Predicted effects of edits to a minibinder against Streptomyces FhaA

The target was FhaA, an FHA domain-containing protein from Streptomyces. Its site comprised loops bearing Arg56, Pro67 to Arg71, Thr90, Asn91, Gly97, His99, Gly114 and Ser115, alongside strand residues including Val94, Arg110, Val112 and Thr117. Nothing was measured experimentally; all structures and effects on binding were computed.

Target sequence: MPSAPPPGRPGGYGYPQPAGGQQPPAAPAPGGRTRHWIEINGTRHQISHATLVLGRSTEADVRIDDPGVSRRHCEIRTGTPSTIQDLGSTNGIVVDGQHTTRATLRDGSRIVVGSTTVIYRQAEG

Starting binder sequence: QYYYFDDFDDLRGIIYNIEILLRHLRRKLRRGPEDDEDTRQLRSAYRYQERRYREYRRRLARQ

A model of the two together, with the target as the first chain:
Amino acid sequence: MPSAPPPGRPGGYGYPQPAGGQQPPAAPAPGGRTRHWIEINGTRHQISHATLVLGRSTEADVRIDDPGVSRRHCEIRTGTPSTIQDLGSTNGIVVDGQHTTRATLRDGSRIVVGSTTVIYRQAEG
Amino acid sequence: QYYYFDDFDDLRGIIYNIEILLRHLRRKLRRGPEDDEDTRQLRSAYRYQERRYREYRRRLARQ
């Protein structure tokens, strides 16, 4: 299984790096920091905090213009593993083909809210 | 605004919301490739909403 090598720039540990281009870290804490995002209609939305709320309202972190989506529809919480939880939506969520109120997520998990497909992504580095 | 309300407090409102959702899902399913993974996911969501629709219709009929 070809794993990606660690990022070349550790944040608080392992200064400075050998060989390679040197860049002051903007933020990296290397050594397994997982990046998380979602994709909706080909558009990427980073998950920069511990949680991301999807919904139709401007109060959601990512707005989905879909009449079948509730104002605050569901929440993705990043972790090991990441999870998704229905926030009491009118029409529910379907994760990887199954209706549920809560599920674990892996890279490529597909979530349907209303008539919109949201793809959860994660990657090391 | 052109957005729909997302919550309904009675059976008729819930049924109306599901009817709208089923129309949108059907439209997307007609446009999509038959064996695409996104189409499969939308079809699963459609089946779920169709079951909900029938259940709420039954509840309304008993009122």

The 63-residue binder met the site with an N-terminal loop and two helices. Each trial was made from, and compared with, the best design so far, and edits were discarded unless noted. Residues cited below belong to the binder up to position 52 and to the target from position 56 onward.

Trial 1, p.Asp38Thr + p.Gln41Arg in the second helix, sharply lowered predicted affinity. Asp38 had formed a salt bridge with target Arg110, while Gln41 had rested against Asp96 and Arg110 and hydrogen-bonded to the Gly97 backbone. The variant could not be placed reliably. Removing a negative charge and adding a positive one beside Arg110 may have caused repulsion.

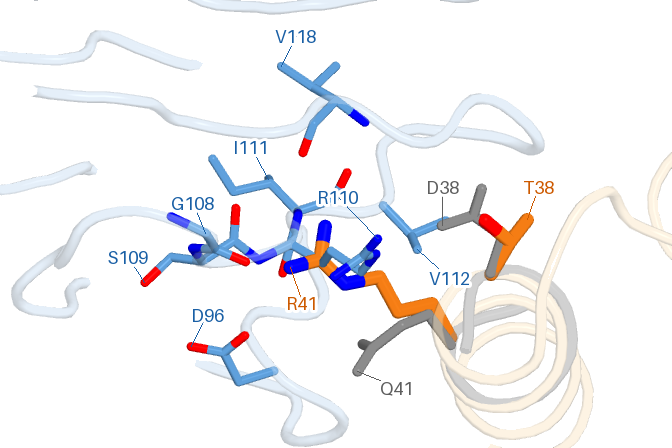
Edits p.Asp38Thr + p.Gln41Arg overlaid on the earlier pose near target Asp96 and Arg110, with old side chains gray, new ones orange and target residues blue. Throughout, dashed lines are the polar contacts of just the one model drawn; the discussion ignores those that don't recur across predictions.

In trial 2, p.Tyr4Phe + p.His24Asn was predicted to be advantageous and was carried forward. Both original rings had lain against target Pro67. Phe4, in the N-terminal loop, found no stable partner, and Asn24, in the first helix, only grazed Pro67 and Ser115. Binder Asp6 also lost contacts, including its salt bridge with Arg56, so the contacts did not explain the gain.

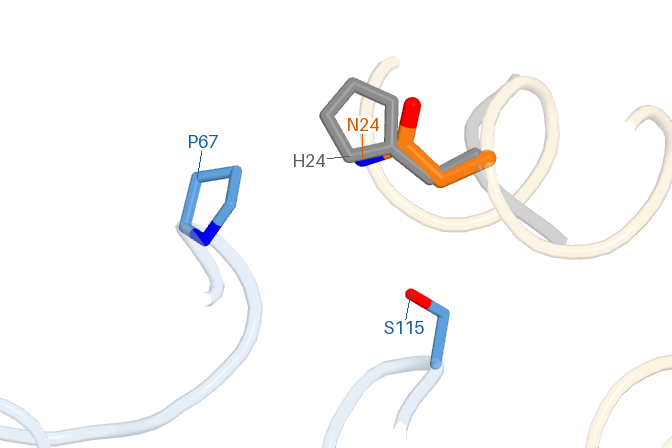
Edit p.His24Asn with target Pro67 and Ser115.

Trial 3 introduced p.Gln1Leu + p.Asn24Phe, which was predicted to diminish binding greatly. The binder's first residue made no lasting contact in either form. Phe24 restored packing against target Pro67, but covering that proline with a ring was evidently not sufficient for a gain.

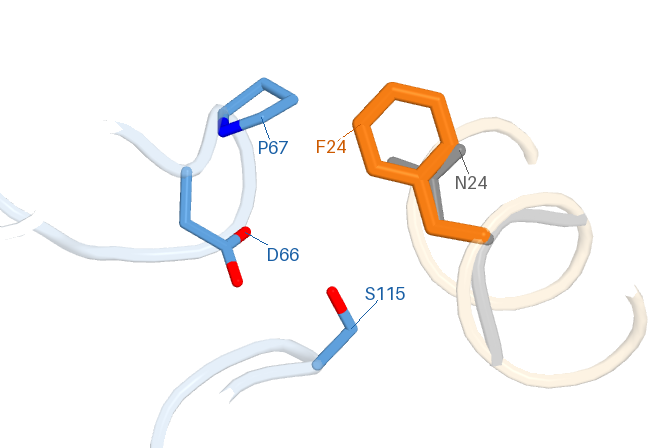
Edit p.Asn24Phe with target Asp66, Pro67 and Ser115.

With p.Gln1Asn + p.Leu25Tyr in trial 4, predicted affinity fell steeply. Position 1 again stayed free of the target. In the first helix, Tyr25 retained the leucine's contact with target Ser115 and added a hydrogen bond to the Gly114 backbone. The contacts thus gave no clear reason for the loss.

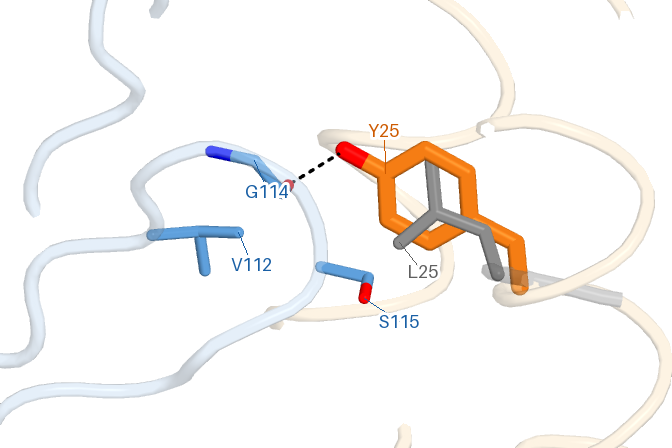
Edit p.Leu25Tyr with target Val112, Gly114 and Ser115.

Trial 5, p.Ile20Lys + p.Ala45Val, was far inferior by the score. Ile20 in the first helix had brushed target Pro67, whereas lysine held no contact. Val45 in the second helix sat on Val94 and Val112, as alanine had. Nearby, binder Gln41 gained contacts with Arg110 and Val112 while Ser44 left Gly97, suggesting that the branched side chain nudged the helix.

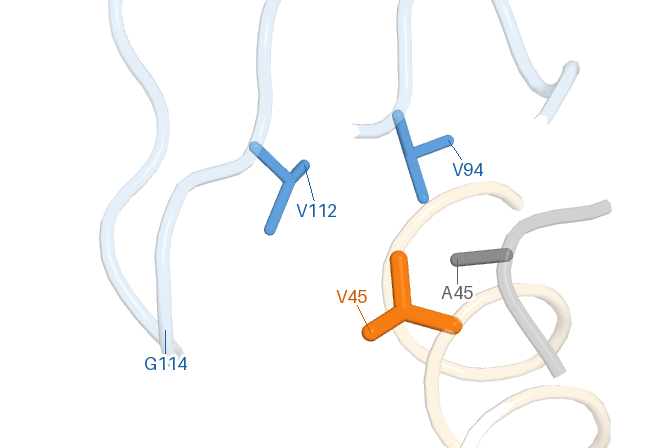
Edit p.Ala45Val with target Val94, Val112 and Gly114.

The edits of trial 6, p.Leu21Lys + p.Gln41Met, were predicted to be severely damaging. No dependable binding arrangement emerged. Leu21 in the first helix had nestled among target Asn91, Gly114 and Ser115, where burying a charge could be costly. Methionine also lacked the amide with which Gln41 could bond to the Gly97 backbone.

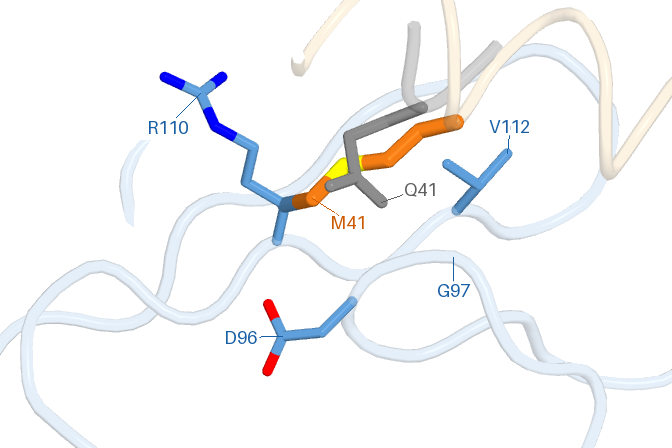
Edit p.Gln41Met with target Asp96, Gly97, Arg110 and Val112.

Trial 7 combined p.Asn17Leu + p.Leu25Glu in the first helix, and predicted affinity fell markedly. Leucine could not replace the hydrogen bond from Asn17 to target Asn91. Glu25 still met Ser115, but binder Leu21 no longer did, and Ser44 traded packing on Gly97 for a hydrogen bond to its backbone. Either the lost Asn91 bond or the new charge could have been responsible.

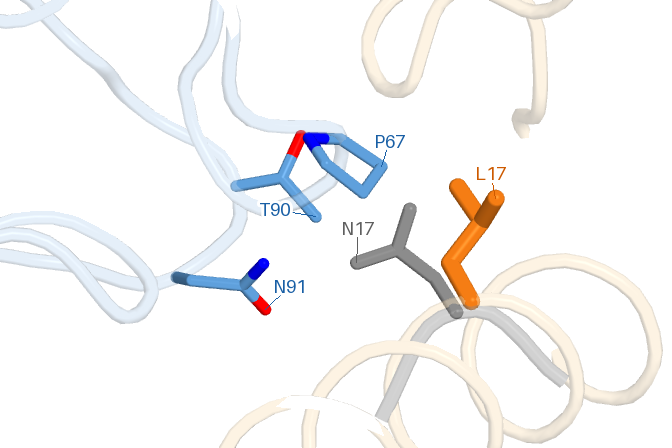
Edit p.Asn17Leu with target Pro67, Thr90 and Asn91.

In trial 8, p.Ala45Gly + p.Tyr48Arg in the second helix was predicted to diminish binding strongly, leaving the binder's placement uncertain. Ala45 had covered target Val94 and Val112, and Tyr48 had lain against Val94 and His99, hydrogen-bonding to the latter. Losing both a methyl group and a ring probably uncovered this nonpolar patch, and glycine may also have loosened the helix.

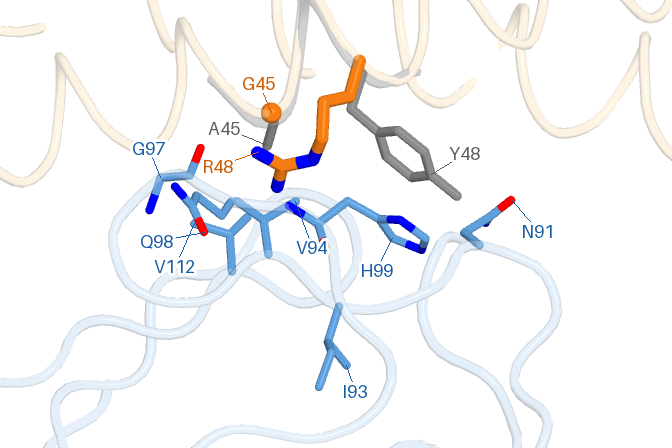
Edits p.Ala45Gly + p.Tyr48Arg overlaid on the earlier pose near target Val94, His99 and Val112.

Trial 9, p.Asn17Glu + p.Tyr48Thr, was much inferior by the score. The model gave no trustworthy complex. Threonine was probably too short to span target Val94 and His99 as tyrosine had, and glutamate put a longer, charged group where Asn17 had bonded to Asn91.

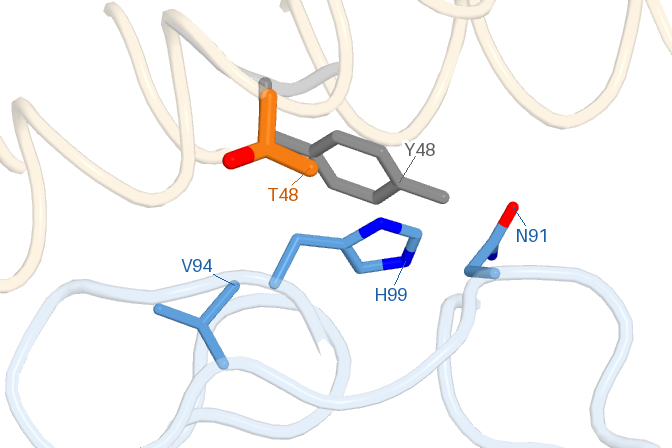
Edit p.Tyr48Thr with target Asn91, Val94 and His99.

Trial 10 placed p.Phe5Pro + p.Glu34Pro in binder loops; predicted affinity rose, and both edits were retained. Phe5 had lacked a consistent partner, whereas Pro5 settled against target Gly68, Val69 and Thr90. Its compact, rigid ring plausibly suited these target loops. Position 34 stayed out of contact, although proline there might have helped by stiffening the link between the helices.

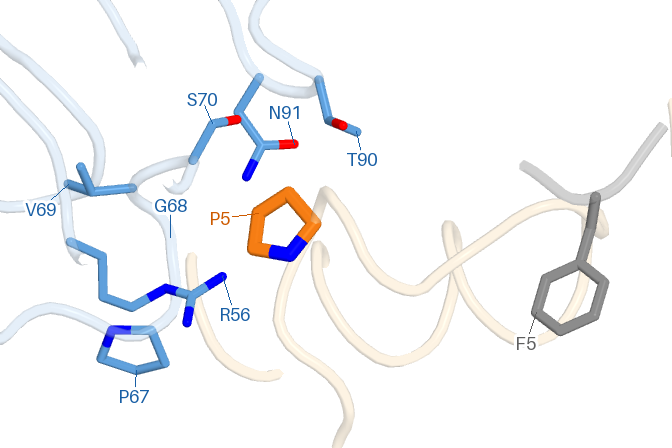
Edit p.Phe5Pro, with the old binder overlaid on the new pose, near target Gly68, Val69 and Thr90.

In trial 11, p.Asp38Asn + p.Gln41Ala was predicted to boost binding and joined the best design so far. The salt bridge to target Arg110 became a hydrogen bond from neutral Asn38. Ala41 kept the contact with Arg110 but gave up those with Asp96 and Gly97, and binder Lys28 gained a hydrogen bond to Ser115. The smaller side chain may have let the helix seat more comfortably, though neither edit was tested alone.

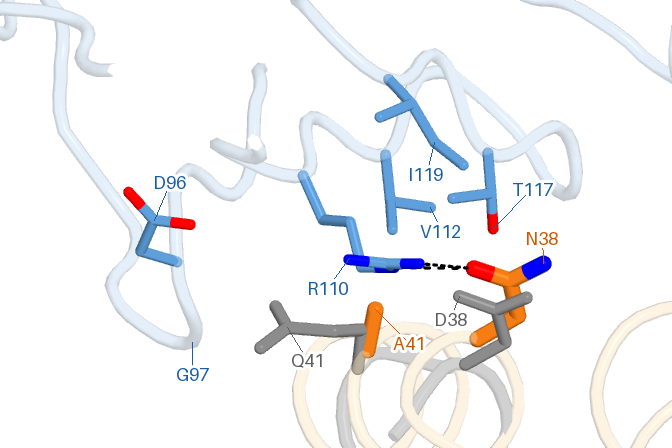
Edits p.Asp38Asn + p.Gln41Ala with target Asp96, Gly97, Arg110 and Val112.

Trial 12, p.Lys28Glu + p.Leu42Val, was predicted to be tolerated, with no clear gain, and was not kept. Lys28, in the first helix, had hydrogen-bonded to target Ser115, which Glu28 scarcely reached. In the second helix, Leu42 had also leaned on Ser115, whereas valine only skimmed Val112 and Thr117. New contacts from binder Tyr3 to Arg56 and Pro5 to Ser70 may have compensated.

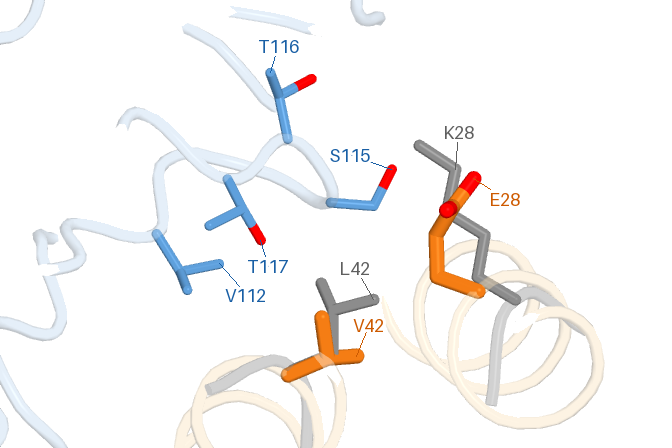
Edits p.Lys28Glu + p.Leu42Val with target Val112, Ser115 and Thr117.

For p.Leu42His + p.Arg52Ala in trial 13, the predicted damage was large. The binder shifted, and neither new residue engaged the target. Arg52 in the second helix had hydrogen-bonded to target Asn91 and the Thr90 backbone, which alanine could not do. Contacts from positions 28 and 42 to Ser115, and from Ala45 to Val94, were lost too.

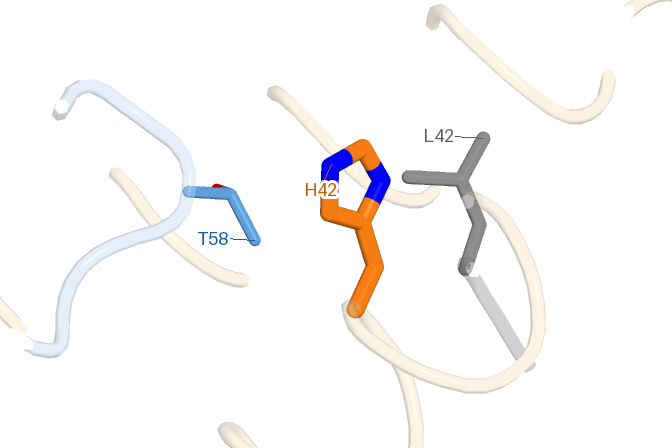
Edit p.Leu42His, with the old binder overlaid on the new pose, near target Thr58.

Trial 14 tested p.Leu25Met + p.Ala45Ile, and predicted affinity fell heavily. No convincing complex was obtained. Methionine was a mild replacement for the leucine on target Ser115, so crowding by isoleucine against Val94 and Val112 seemed the likelier cause, consistent with the earlier valine variant.

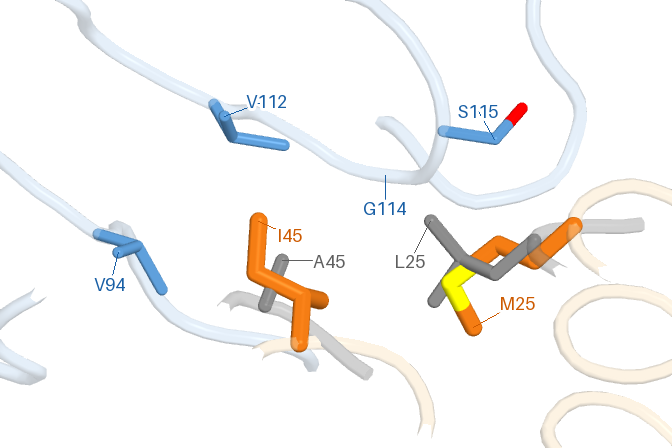
Edits p.Leu25Met + p.Ala45Ile with target Val94, Val112, Gly114 and Ser115.

In trial 15, p.Gln49Thr + p.Arg52Glu in the second helix was far inferior by the score. Both positions lost their hydrogen bonds to the target's Thr90–Asn91 loop. Threonine probably lacked the reach, and glutamate could not donate to a backbone carbonyl. Binder Asn38 also moved from Arg110 to Thr117, Ala45 left Val94, and Phe4 picked up Pro67.

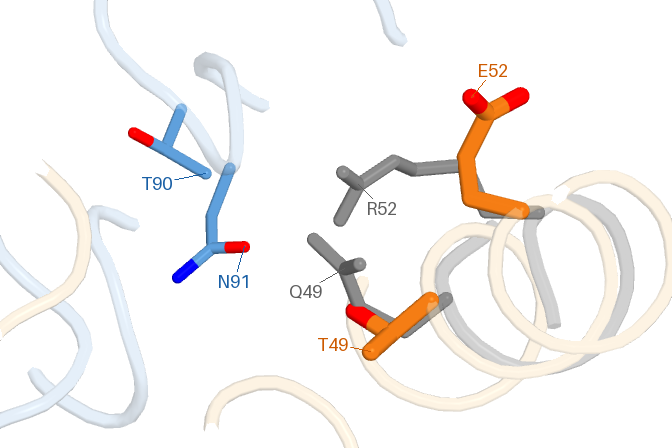
Edits p.Gln49Thr + p.Arg52Glu with target Thr90 and Asn91.

Trial 16, p.Asn38Thr + p.Arg52Gln, was predicted to diminish binding. Thr38 rested on target Thr117 instead of bonding to Arg110, which gained a salt bridge from binder Asp35. Glutamine, although a donor, did not reproduce the bonds of Arg52, suggesting that arginine's length and multiple donor groups mattered. Binder Tyr48 also lost contact with Val94.

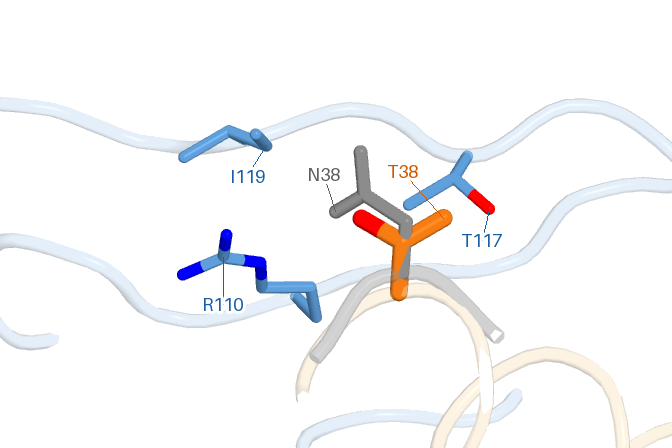
Edit p.Asn38Thr with target Arg110, Thr117 and Ile119.

With p.Phe4Tyr + p.Tyr48Trp in trial 17, predicted affinity was about unchanged, and the best design so far stood. Phe4 had come to lie against target Arg56, a contact tyrosine did not maintain. Trp48 packed against His99 and Asn91, giving up Val94 and the hydrogen bond to His99. A large aromatic face may therefore have mattered more than that bond.

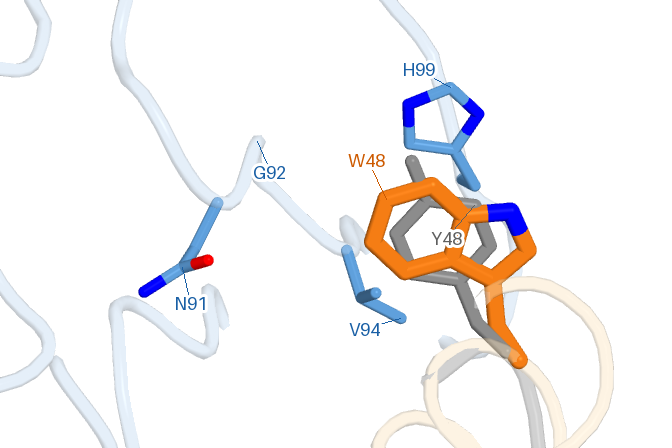
Edit p.Tyr48Trp with target Asn91, Val94 and His99.

Trial 18, p.Leu21Phe + p.Tyr48Met, was predicted to be highly damaging, and the binder's position became uncertain. Phenylalanine may have been too bulky for the space among target Asn91, Gly114 and Ser115, while methionine removed the aromatic surface from His99. The two effects could not be separated.

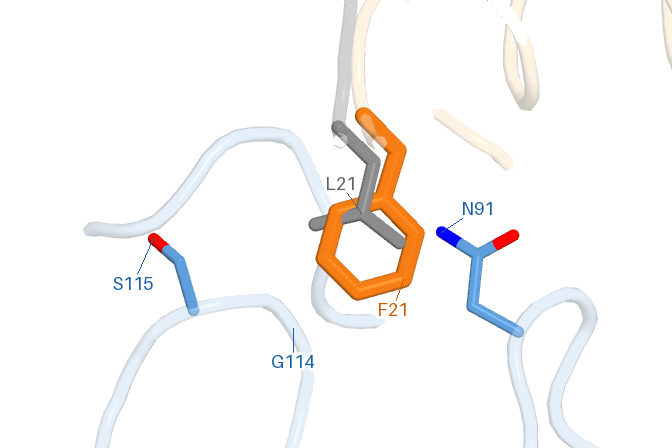
Edit p.Leu21Phe with target Asn91, Gly114 and Ser115.

In trial 19, p.Asn24Tyr + p.Ala41Leu lowered predicted affinity. Tyr24 covered target Pro67, Leu41 reached Asp96 as well as Arg110, and the N-terminal loop gained contacts with Arg56 and Ser57. However, binder Asn38 switched from Arg110 to Thr117 and Ala45 left Val94, suggesting that added bulk displaced the second helix.

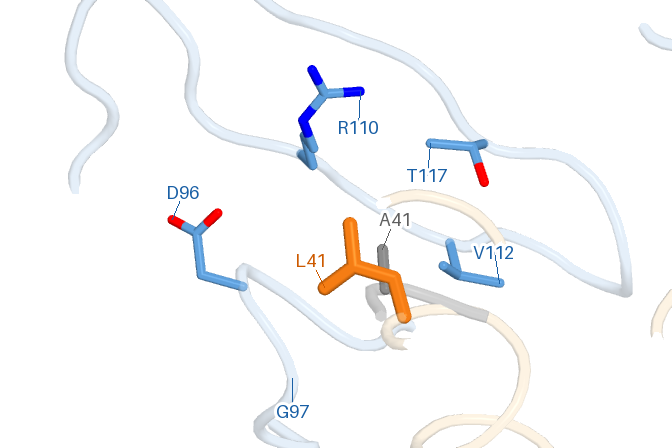
Edit p.Ala41Leu with target Asp96, Arg110 and Thr117.

The best design overall came from trial 11 and carried p.Tyr4Phe + p.Phe5Pro + p.His24Asn + p.Glu34Pro + p.Asp38Asn + p.Gln41Ala. It was far superior to the start by the score, and its interface was predicted with confidence.

Final binder sequence: QYYFPDDFDDLRGIIYNIEILLRNLRRKLRRGPPDDENTRALRSAYRYQERRYREYRRRLARQ

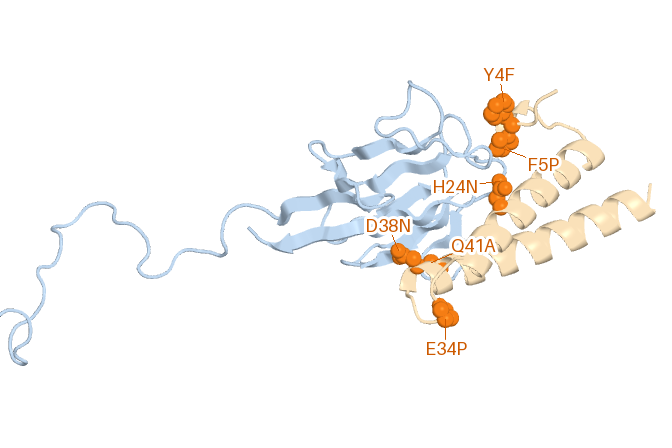
The final complex, with the target pale blue, the binder pale orange and side chains that differ from the start as orange spheres.

Although paired edits left individual contributions uncertain, the predictions favored a close fit over added bulk. In the binder's N-terminal loop, they favored proline at 5 against target Pro67 to Val69 and Thr90, beside Asp6 and Asp7, which formed salt bridges with Arg71 but were never varied. Target Thr90 and Asn91 appeared to need hydrogen-bonding partners, supplied by Asn17, Gln49 and Arg52. Leucines at 21 and 25 suited the loop around Ser115, alanine at 45 suited Val94 and Val112, and tyrosine or tryptophan at 48 suited His99. Beside Arg110, the favored pair was Asn38 and Ala41. The predictions argued against rings at 21, 24 or 25, charges at 21 or 25, enlarging Ala41 or Ala45, losing the aromatic ring at 48, and replacing Arg52.